Engineer: The target is a bacterial metalloregulator, an ArsR/SmtB family transcription factor: MTPDIFKLHASFCGIFSSDIRLHIMWLLAEEEKTVTELANALNITVANVSQHLSIMRSLGAVSSRREGRVIYYHIANQKFYQGAQLIREGLLEEMEKRLNAVHLEQKITEDETEVEHEQKEILAD

The starting minibinder is: GKEEQIAIYSALIKNPEETIEDFEFNIELVKELGEKVTDSMLKLLQQLKDMLQYFKDEKEEVEQ

Predicted starting complex, target first:
Amino acid sequence: MTPDIFKLHASFCGIFSSDIRLHIMWLLAEEEKTVTELANALNITVANVSQHLSIMRSLGAVSSRREGRVIYYHIANQKFYQGAQLIREGLLEEMEKRLNAVHLEQKITEDETEVEHEQKEILAD
Amino acid sequence: GKEEQIAIYSALIKNPEETIEDFEFNIELVKELGEKVTDSMLKLLQQLKDMLQYFKDEKEEVEQ
């Protein structure tokens, strides 16, 4: 039974449901890194990073190369990182829209209060 | 088609083998660093091996 492309896509995107795996993606976008370098940068154990890297590698999100007794990891396809960046950009834009709506509402209320306060001061004189 | 299925399975089989080798290497590194090899690491290793075996069996069945 050939896997449905939507099922494959959904399974792959499960990689991005972890804040640690997202951090790994951003760190590897700078340059390839060893498991120890990733663990230090994230302030977590090598055991923990290793499990995440194995999941990402098994789904083809990262690849590795060996140099002596050291394994370096890199993003298998730059489009995976670019896609994650676009999703984050969309999320931040929507959050900014909501914050601007709250600020505009507060600014209008503050302006109305200040005008009323100034009018009362004038009339009191 | 069938040729596309074989290509998909072949790519998946190659990845699990290298993933297992890298993960086993990292397990030895965990030991060398004095960290604990957790039950969850060992379970993940077994799951990767089971997945590899599953894809090998599926590839042989399709090719026959």

Where do they meet?

Analyst: The binder's first helix lies across the target's helical residues V46 to S58 and strand residues S64, R66, I71 and Y73, also reaching its N-terminus. The binder's loop meets target T45 to A47, and its second helix meets target Q51. All structures and outcomes here are predicted rather than measured, and real binding may differ.

Engineer: Binder L48, in the second helix, only grazes target S54 and S58. Is L48D a gain, a loss or neutral?

Analyst: Neutral, as predicted. Aspartate hydrogen-bonds to target S54, perhaps just repaying the cost of shedding water. The starting design remains the incumbent, the best so far, on which each mutant is built.

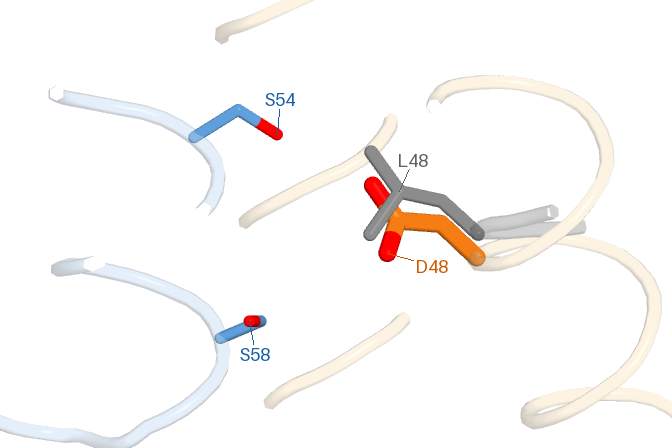
L48D is shown with target S54 and S58, the old side chain gray, the new orange and target residues blue. Each close-up shows one of several predicted models, with close polar atoms joined by dashes; the discussion ignores those that don't recur across predictions.

Engineer: First-helix N26 touches target S50 and hydrogen-bonds to Y73, while binder E60 has no steady contact. What would you expect from N26T+E60K?

Analyst: Expect much weaker binding, with no reliable placement of the binder. Position 26 is the likelier cause, being at the interface, but the replacements aren't separated.

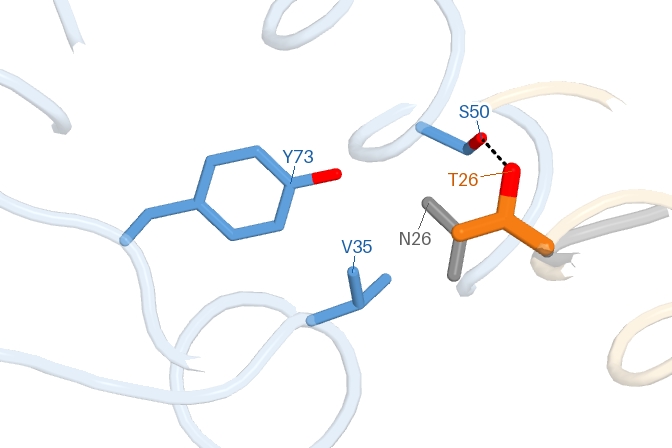
N26T appears with target V35, S50 and Y73.

Engineer: Binder E18 and D22 form salt bridges with target R57, and D22 also engages target R66, S64 and I71. Would E18T+D22S strengthen the grip?

Analyst: No, the predicted grip is far weaker and the pose uncertain. Removing both carboxylates probably leaves the target's arginines without charge partners.

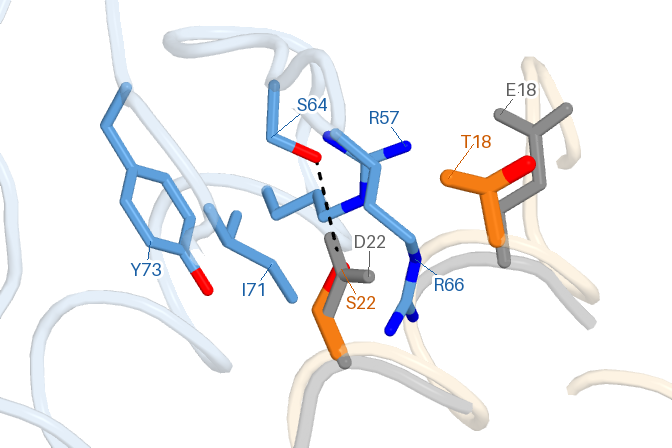
E18T+D22S appears with target R57, S64, R66, I71 and Y73.

Engineer: Binder F23 rests on target S50, Q51 and S54, loop residue E35 hydrogen-bonds to the target backbone at V46 and A47, and binder L44 touches Q51. Does F23S+E35R+L44G favour or disfavour binding?

Analyst: It strongly disfavours predicted binding, and no dependable pose emerges. Lost packing, charge reversal and a helix-loosening glycine could each contribute.

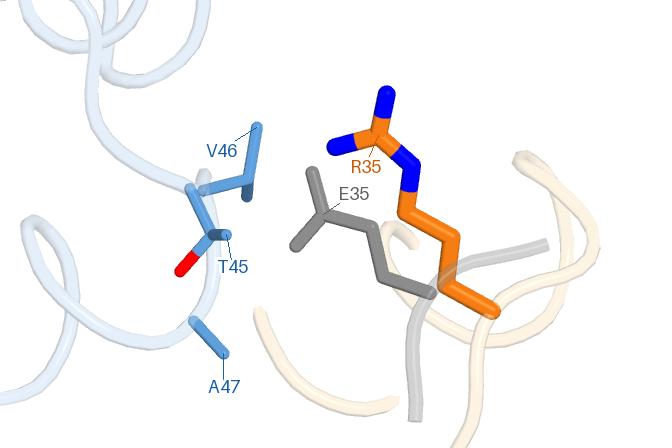
E35R appears with target T45, V46 and A47.

Engineer: F23Q+F25W+E35Y changes two of those again, plus binder F25, which lies against target R69 and I71. Is it worth synthesizing for tighter binding?

Analyst: No, it is predicted to bind far worse. Its contacts are unresolved, though larger rings elsewhere may not compensate for losing binder F23 and E35.

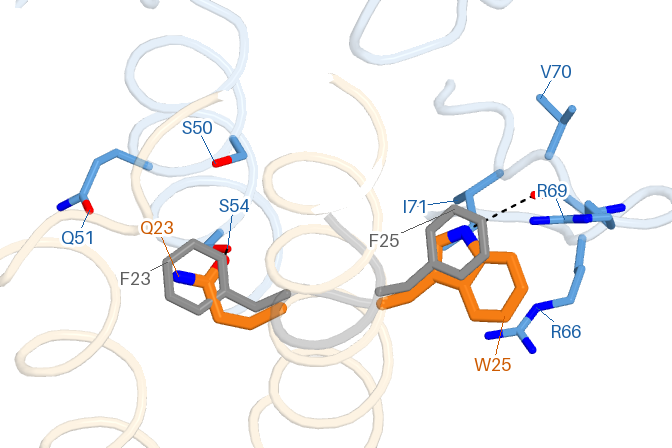
F23Q+F25W appears with target S50, Q51, S54, R66, R69, V70 and I71.

Engineer: Characterise N26L, which gives up the asparagine touching target S50 and Y73.

Analyst: Favourable: predicted binding improves. Leucine loses the hydrogen bond to target Y73 but keeps S50 and reaches V35, suggesting that this spot suits a medium-sized nonpolar side chain. This mutant becomes the incumbent.

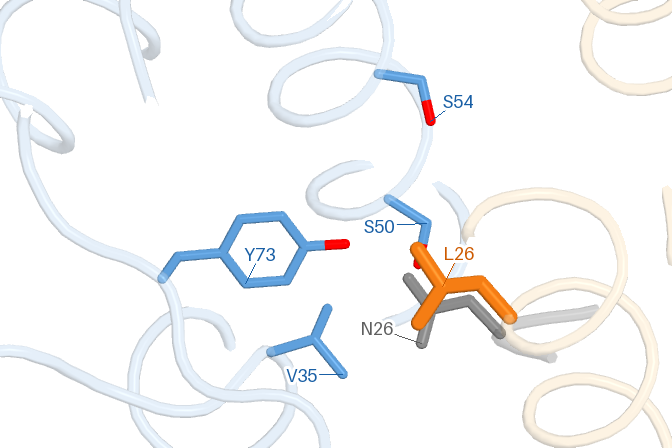
N26L appears with target V35, S50, S54 and Y73.

Engineer: In the binder's second helix, S40 hydrogen-bonds to target Q51, while binder Q53 has no lasting contact. Label S40A+Q53K as gain, loss or neutral.

Analyst: A large predicted loss. Alanine hardly reaches target Q51, the lysine finds no partner, and contacts with target M1, T2 and S58 drop away. The missing hydroxyl is a plausible cause, though not isolated.

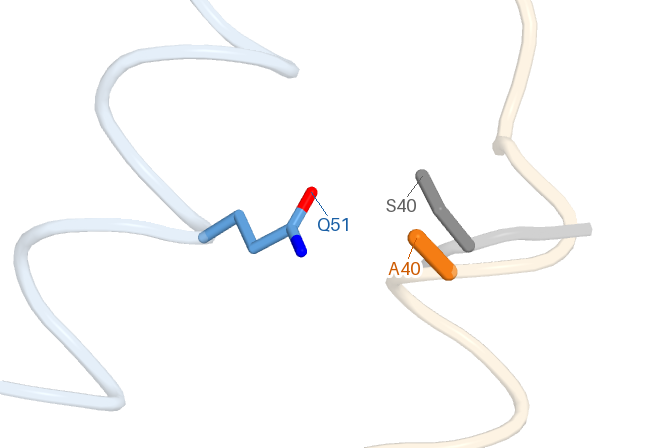
S40A appears with target Q51.

Engineer: Neighbouring binder M41 sits against target A47 and Q51. What would you expect from M41I?

Analyst: Expect weaker binding, likely. Isoleucine meets target S54 instead, and the binder shifts, trading hydrogen bonds at target M1 and T2 for other contacts, including a salt bridge to target K7. A branched side chain may not fit where flexible methionine does.

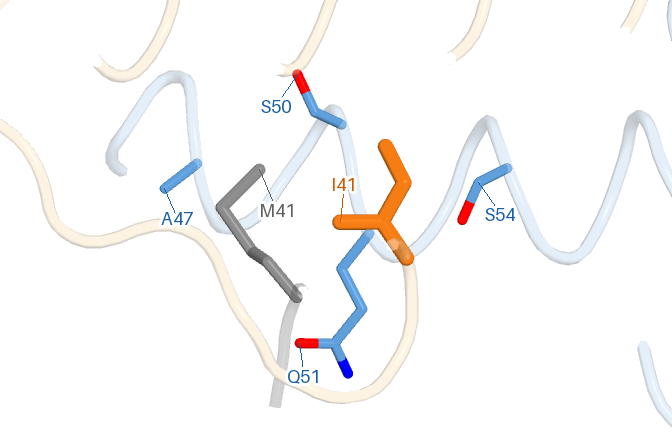
M41I appears with target A47, S50, Q51 and S54.

Engineer: Binder T19 touches target S54, R57 and S58, while binder V30 and E35 hold target V46 and A47. Would T19Q+V30L+E35Y strengthen the grip?

Analyst: No, the modelled grip weakens greatly, leaving no trustworthy pose. Larger side chains may crowd both patches, and the loop loses its carboxylate.

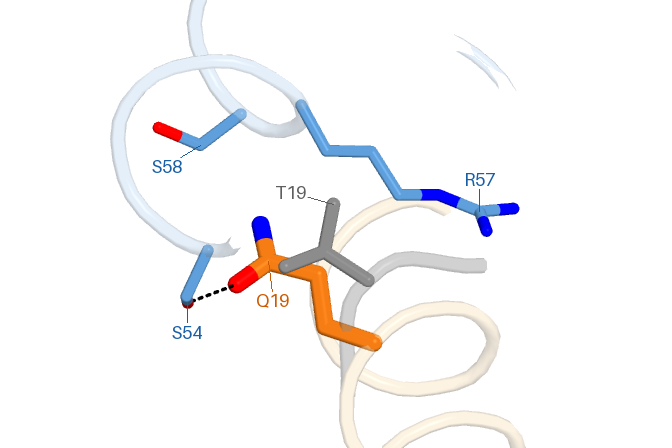
T19Q appears with target S54, R57 and S58.

Engineer: Binder F23 covers target S50, Q51 and S54, and binder L26 touches V35 and S50. Comment on whether F23H+L26Y favours binding.

Analyst: It disfavours predicted binding. Histidine hydrogen-bonds to target S54 and tyrosine to target Y73, but binder S40 and M41 lose contacts with Q51. The gains may come at the expense of seating the second helix.

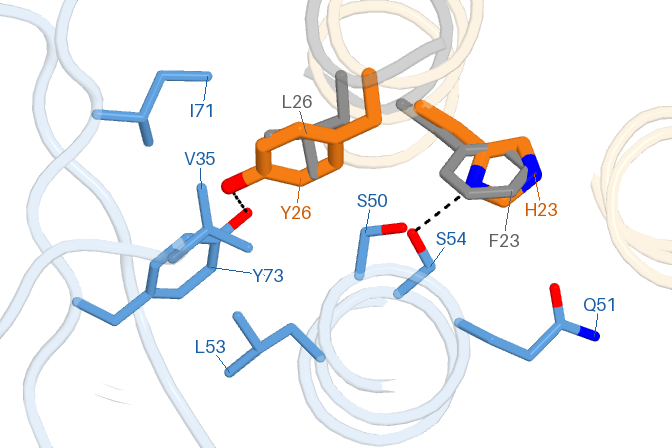
F23H+L26Y appears with target V35, S50, Q51, L53, S54, I71 and Y73.

Engineer: F23Y+L48F changes that same phenylalanine and the leucine skimming target S54 and S58. Is it worth synthesizing?

Analyst: Yes, likely, as predicted binding improves. Binder Y23 rests on target S54, F48 covers target S54, I55 and S58, and binder M51 reaches S58. The ring at 48 may fill space that leucine leaves open, though either replacement could be responsible. Both join N26L in the incumbent.

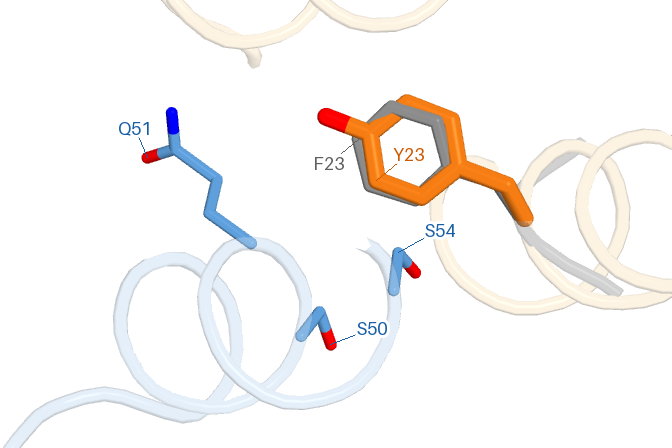
F23Y appears with target S50, Q51 and S54.

Engineer: Binder N15, in the first helix, leans on target S58. Characterise N15T.

Analyst: Unfavourable: predicted binding suffers badly. Threonine still touches target S58, but packing at target P3, R57 and I55 is lost. Its branching might disturb the helix; the local contact doesn't explain so large a drop.

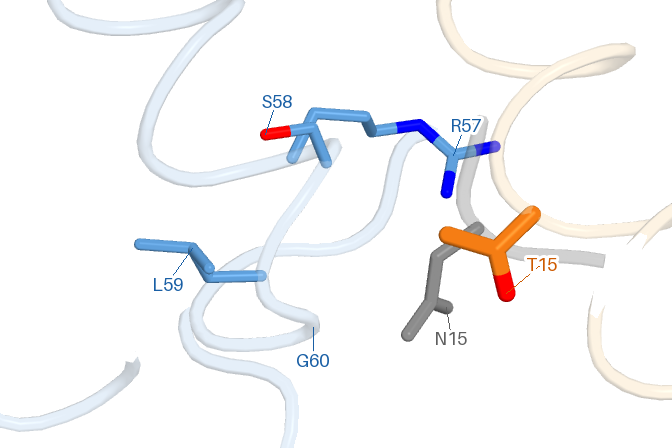
N15T appears with target R57, S58, L59 and G60.

Engineer: Binder E18 pairs with target R57, S40 bonds to target Q51, and L44 touches target Q51 and I55. Is E18H+S40A+L44Y a gain, a loss or neutral?

Analyst: A large computed loss, with the binder's position unsettled. Giving up a salt bridge and a hydrogen bond while adding bulk could explain it.

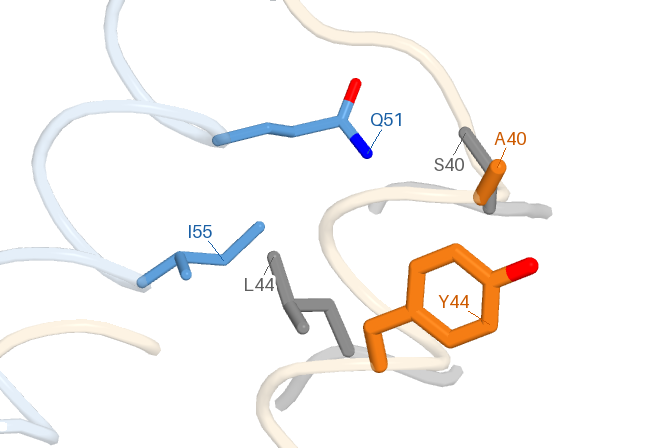
S40A+L44Y is laid onto the earlier design's pose beside target Q51 and I55.

Engineer: Binder P16 brushes target S58, E21 makes a backbone hydrogen bond to target R66, and F25 touches target R69 and I71. What would you expect from P16M+E21D+F25I?

Analyst: Expect stronger binding, probably. Methionine settles on target S58, aspartate scarcely meets R66, and isoleucine contacts R66 and I71. Binder N15 gains hydrogen bonds to target R57, though some nearby packing goes. Removing proline may relax the helix, but the credit can't be divided. All three enter the incumbent.

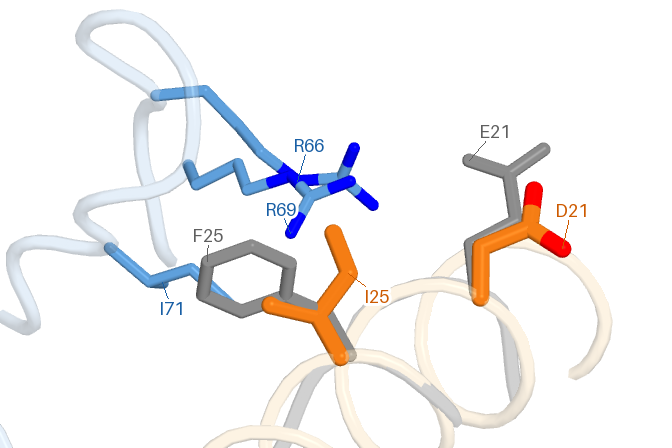
E21D+F25I appears with target R66, R69 and I71.

Engineer: Binder Y23 lies on target S54, and E35 still holds target T45 to A47. Would Y23H+E35Y strengthen the grip?

Analyst: No, it weakens the predicted grip. Histidine hydrogen-bonds to target S54, but the new tyrosine makes no stable contact. It probably can't match glutamate as an acceptor for backbone amides, although the histidine may share the blame.

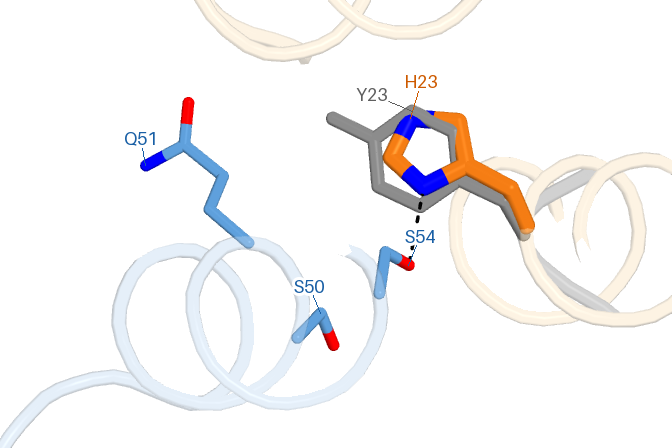
Y23H appears with target S50, Q51 and S54.

Engineer: Binder Q5 hydrogen-bonds to target T2, while Y9 bonds to the target's M1 backbone and touches P3. Does Q5K+Y9F favour or disfavour binding?

Analyst: It is predicted to do neither. Lysine touches target M1 and phenylalanine disengages, so those bonds seem to add little. The incumbent stays.

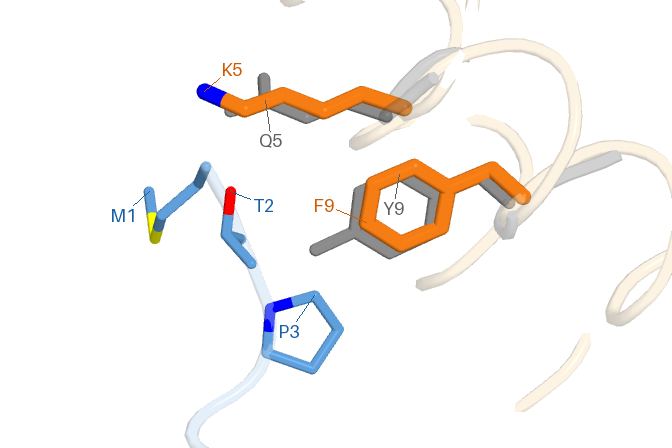
Q5K+Y9F appears with target M1, T2 and P3.

Engineer: Is Y9F alone worth synthesizing? It removes the hydroxyl from the ring touching target M1 and P3.

Analyst: Probably not; predicted binding looks unchanged. Phenylalanine touches target M1 without the hydrogen bond. Chain ends are often mobile, which may make this one a poor anchor.

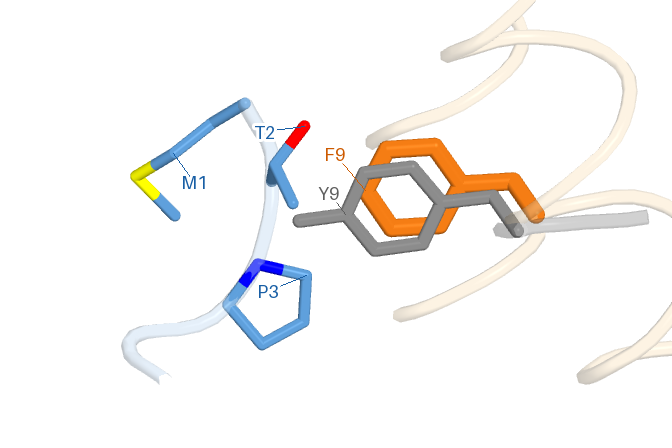
Y9F appears with target M1, T2 and P3.

Engineer: Which design comes out best overall?

Analyst: The incumbent carrying P16M+E21D+F23Y+F25I+N26L+L48F, predicted to bind far better than the start, with a confidently modelled interface: GKEEQIAIYSALIKNMEETIDDYEILIELVKELGEKVTDSMLKLLQQFKDMLQYFKDEKEEVEQ

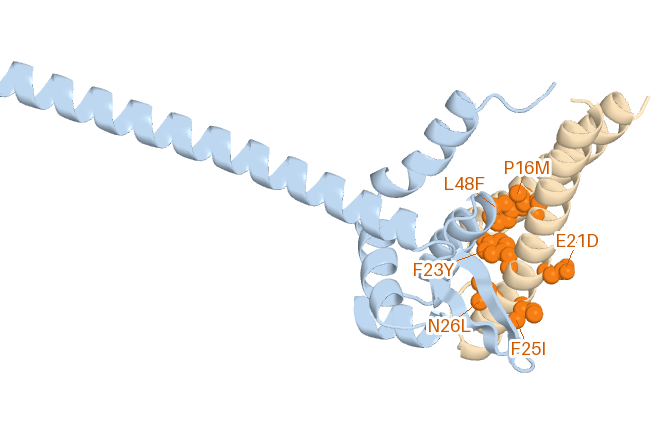
The final complex shows the target in pale blue and the binder in pale orange, with changed side chains as orange spheres.

Engineer: What does this target want from a binder?

Analyst: The predictions favour nonpolar packing framed by polar anchors. On the binder, that means leucine at 26 against target V35, aromatic rings at 23 and 48 around target S54, methionine at 16 and 41, and isoleucine at 25. The apparent anchors are acidic E18 and D22 facing the target's arginines, N15 at target R57, E35 at the backbone of target V46 and A47, and the S40 hydroxyl at target Q51. Of these preferences, only those at 15, 26 and 41 rest on single replacements; the others are inferred from combinations.

The predictions disfavour threonine at 15, isoleucine at 41, and combinations that strip the anchors or put smaller polar residues at 23. Binder positions 5 and 9 look tolerant, and an extra hydrogen bond to target S54 is not enough to improve predicted binding.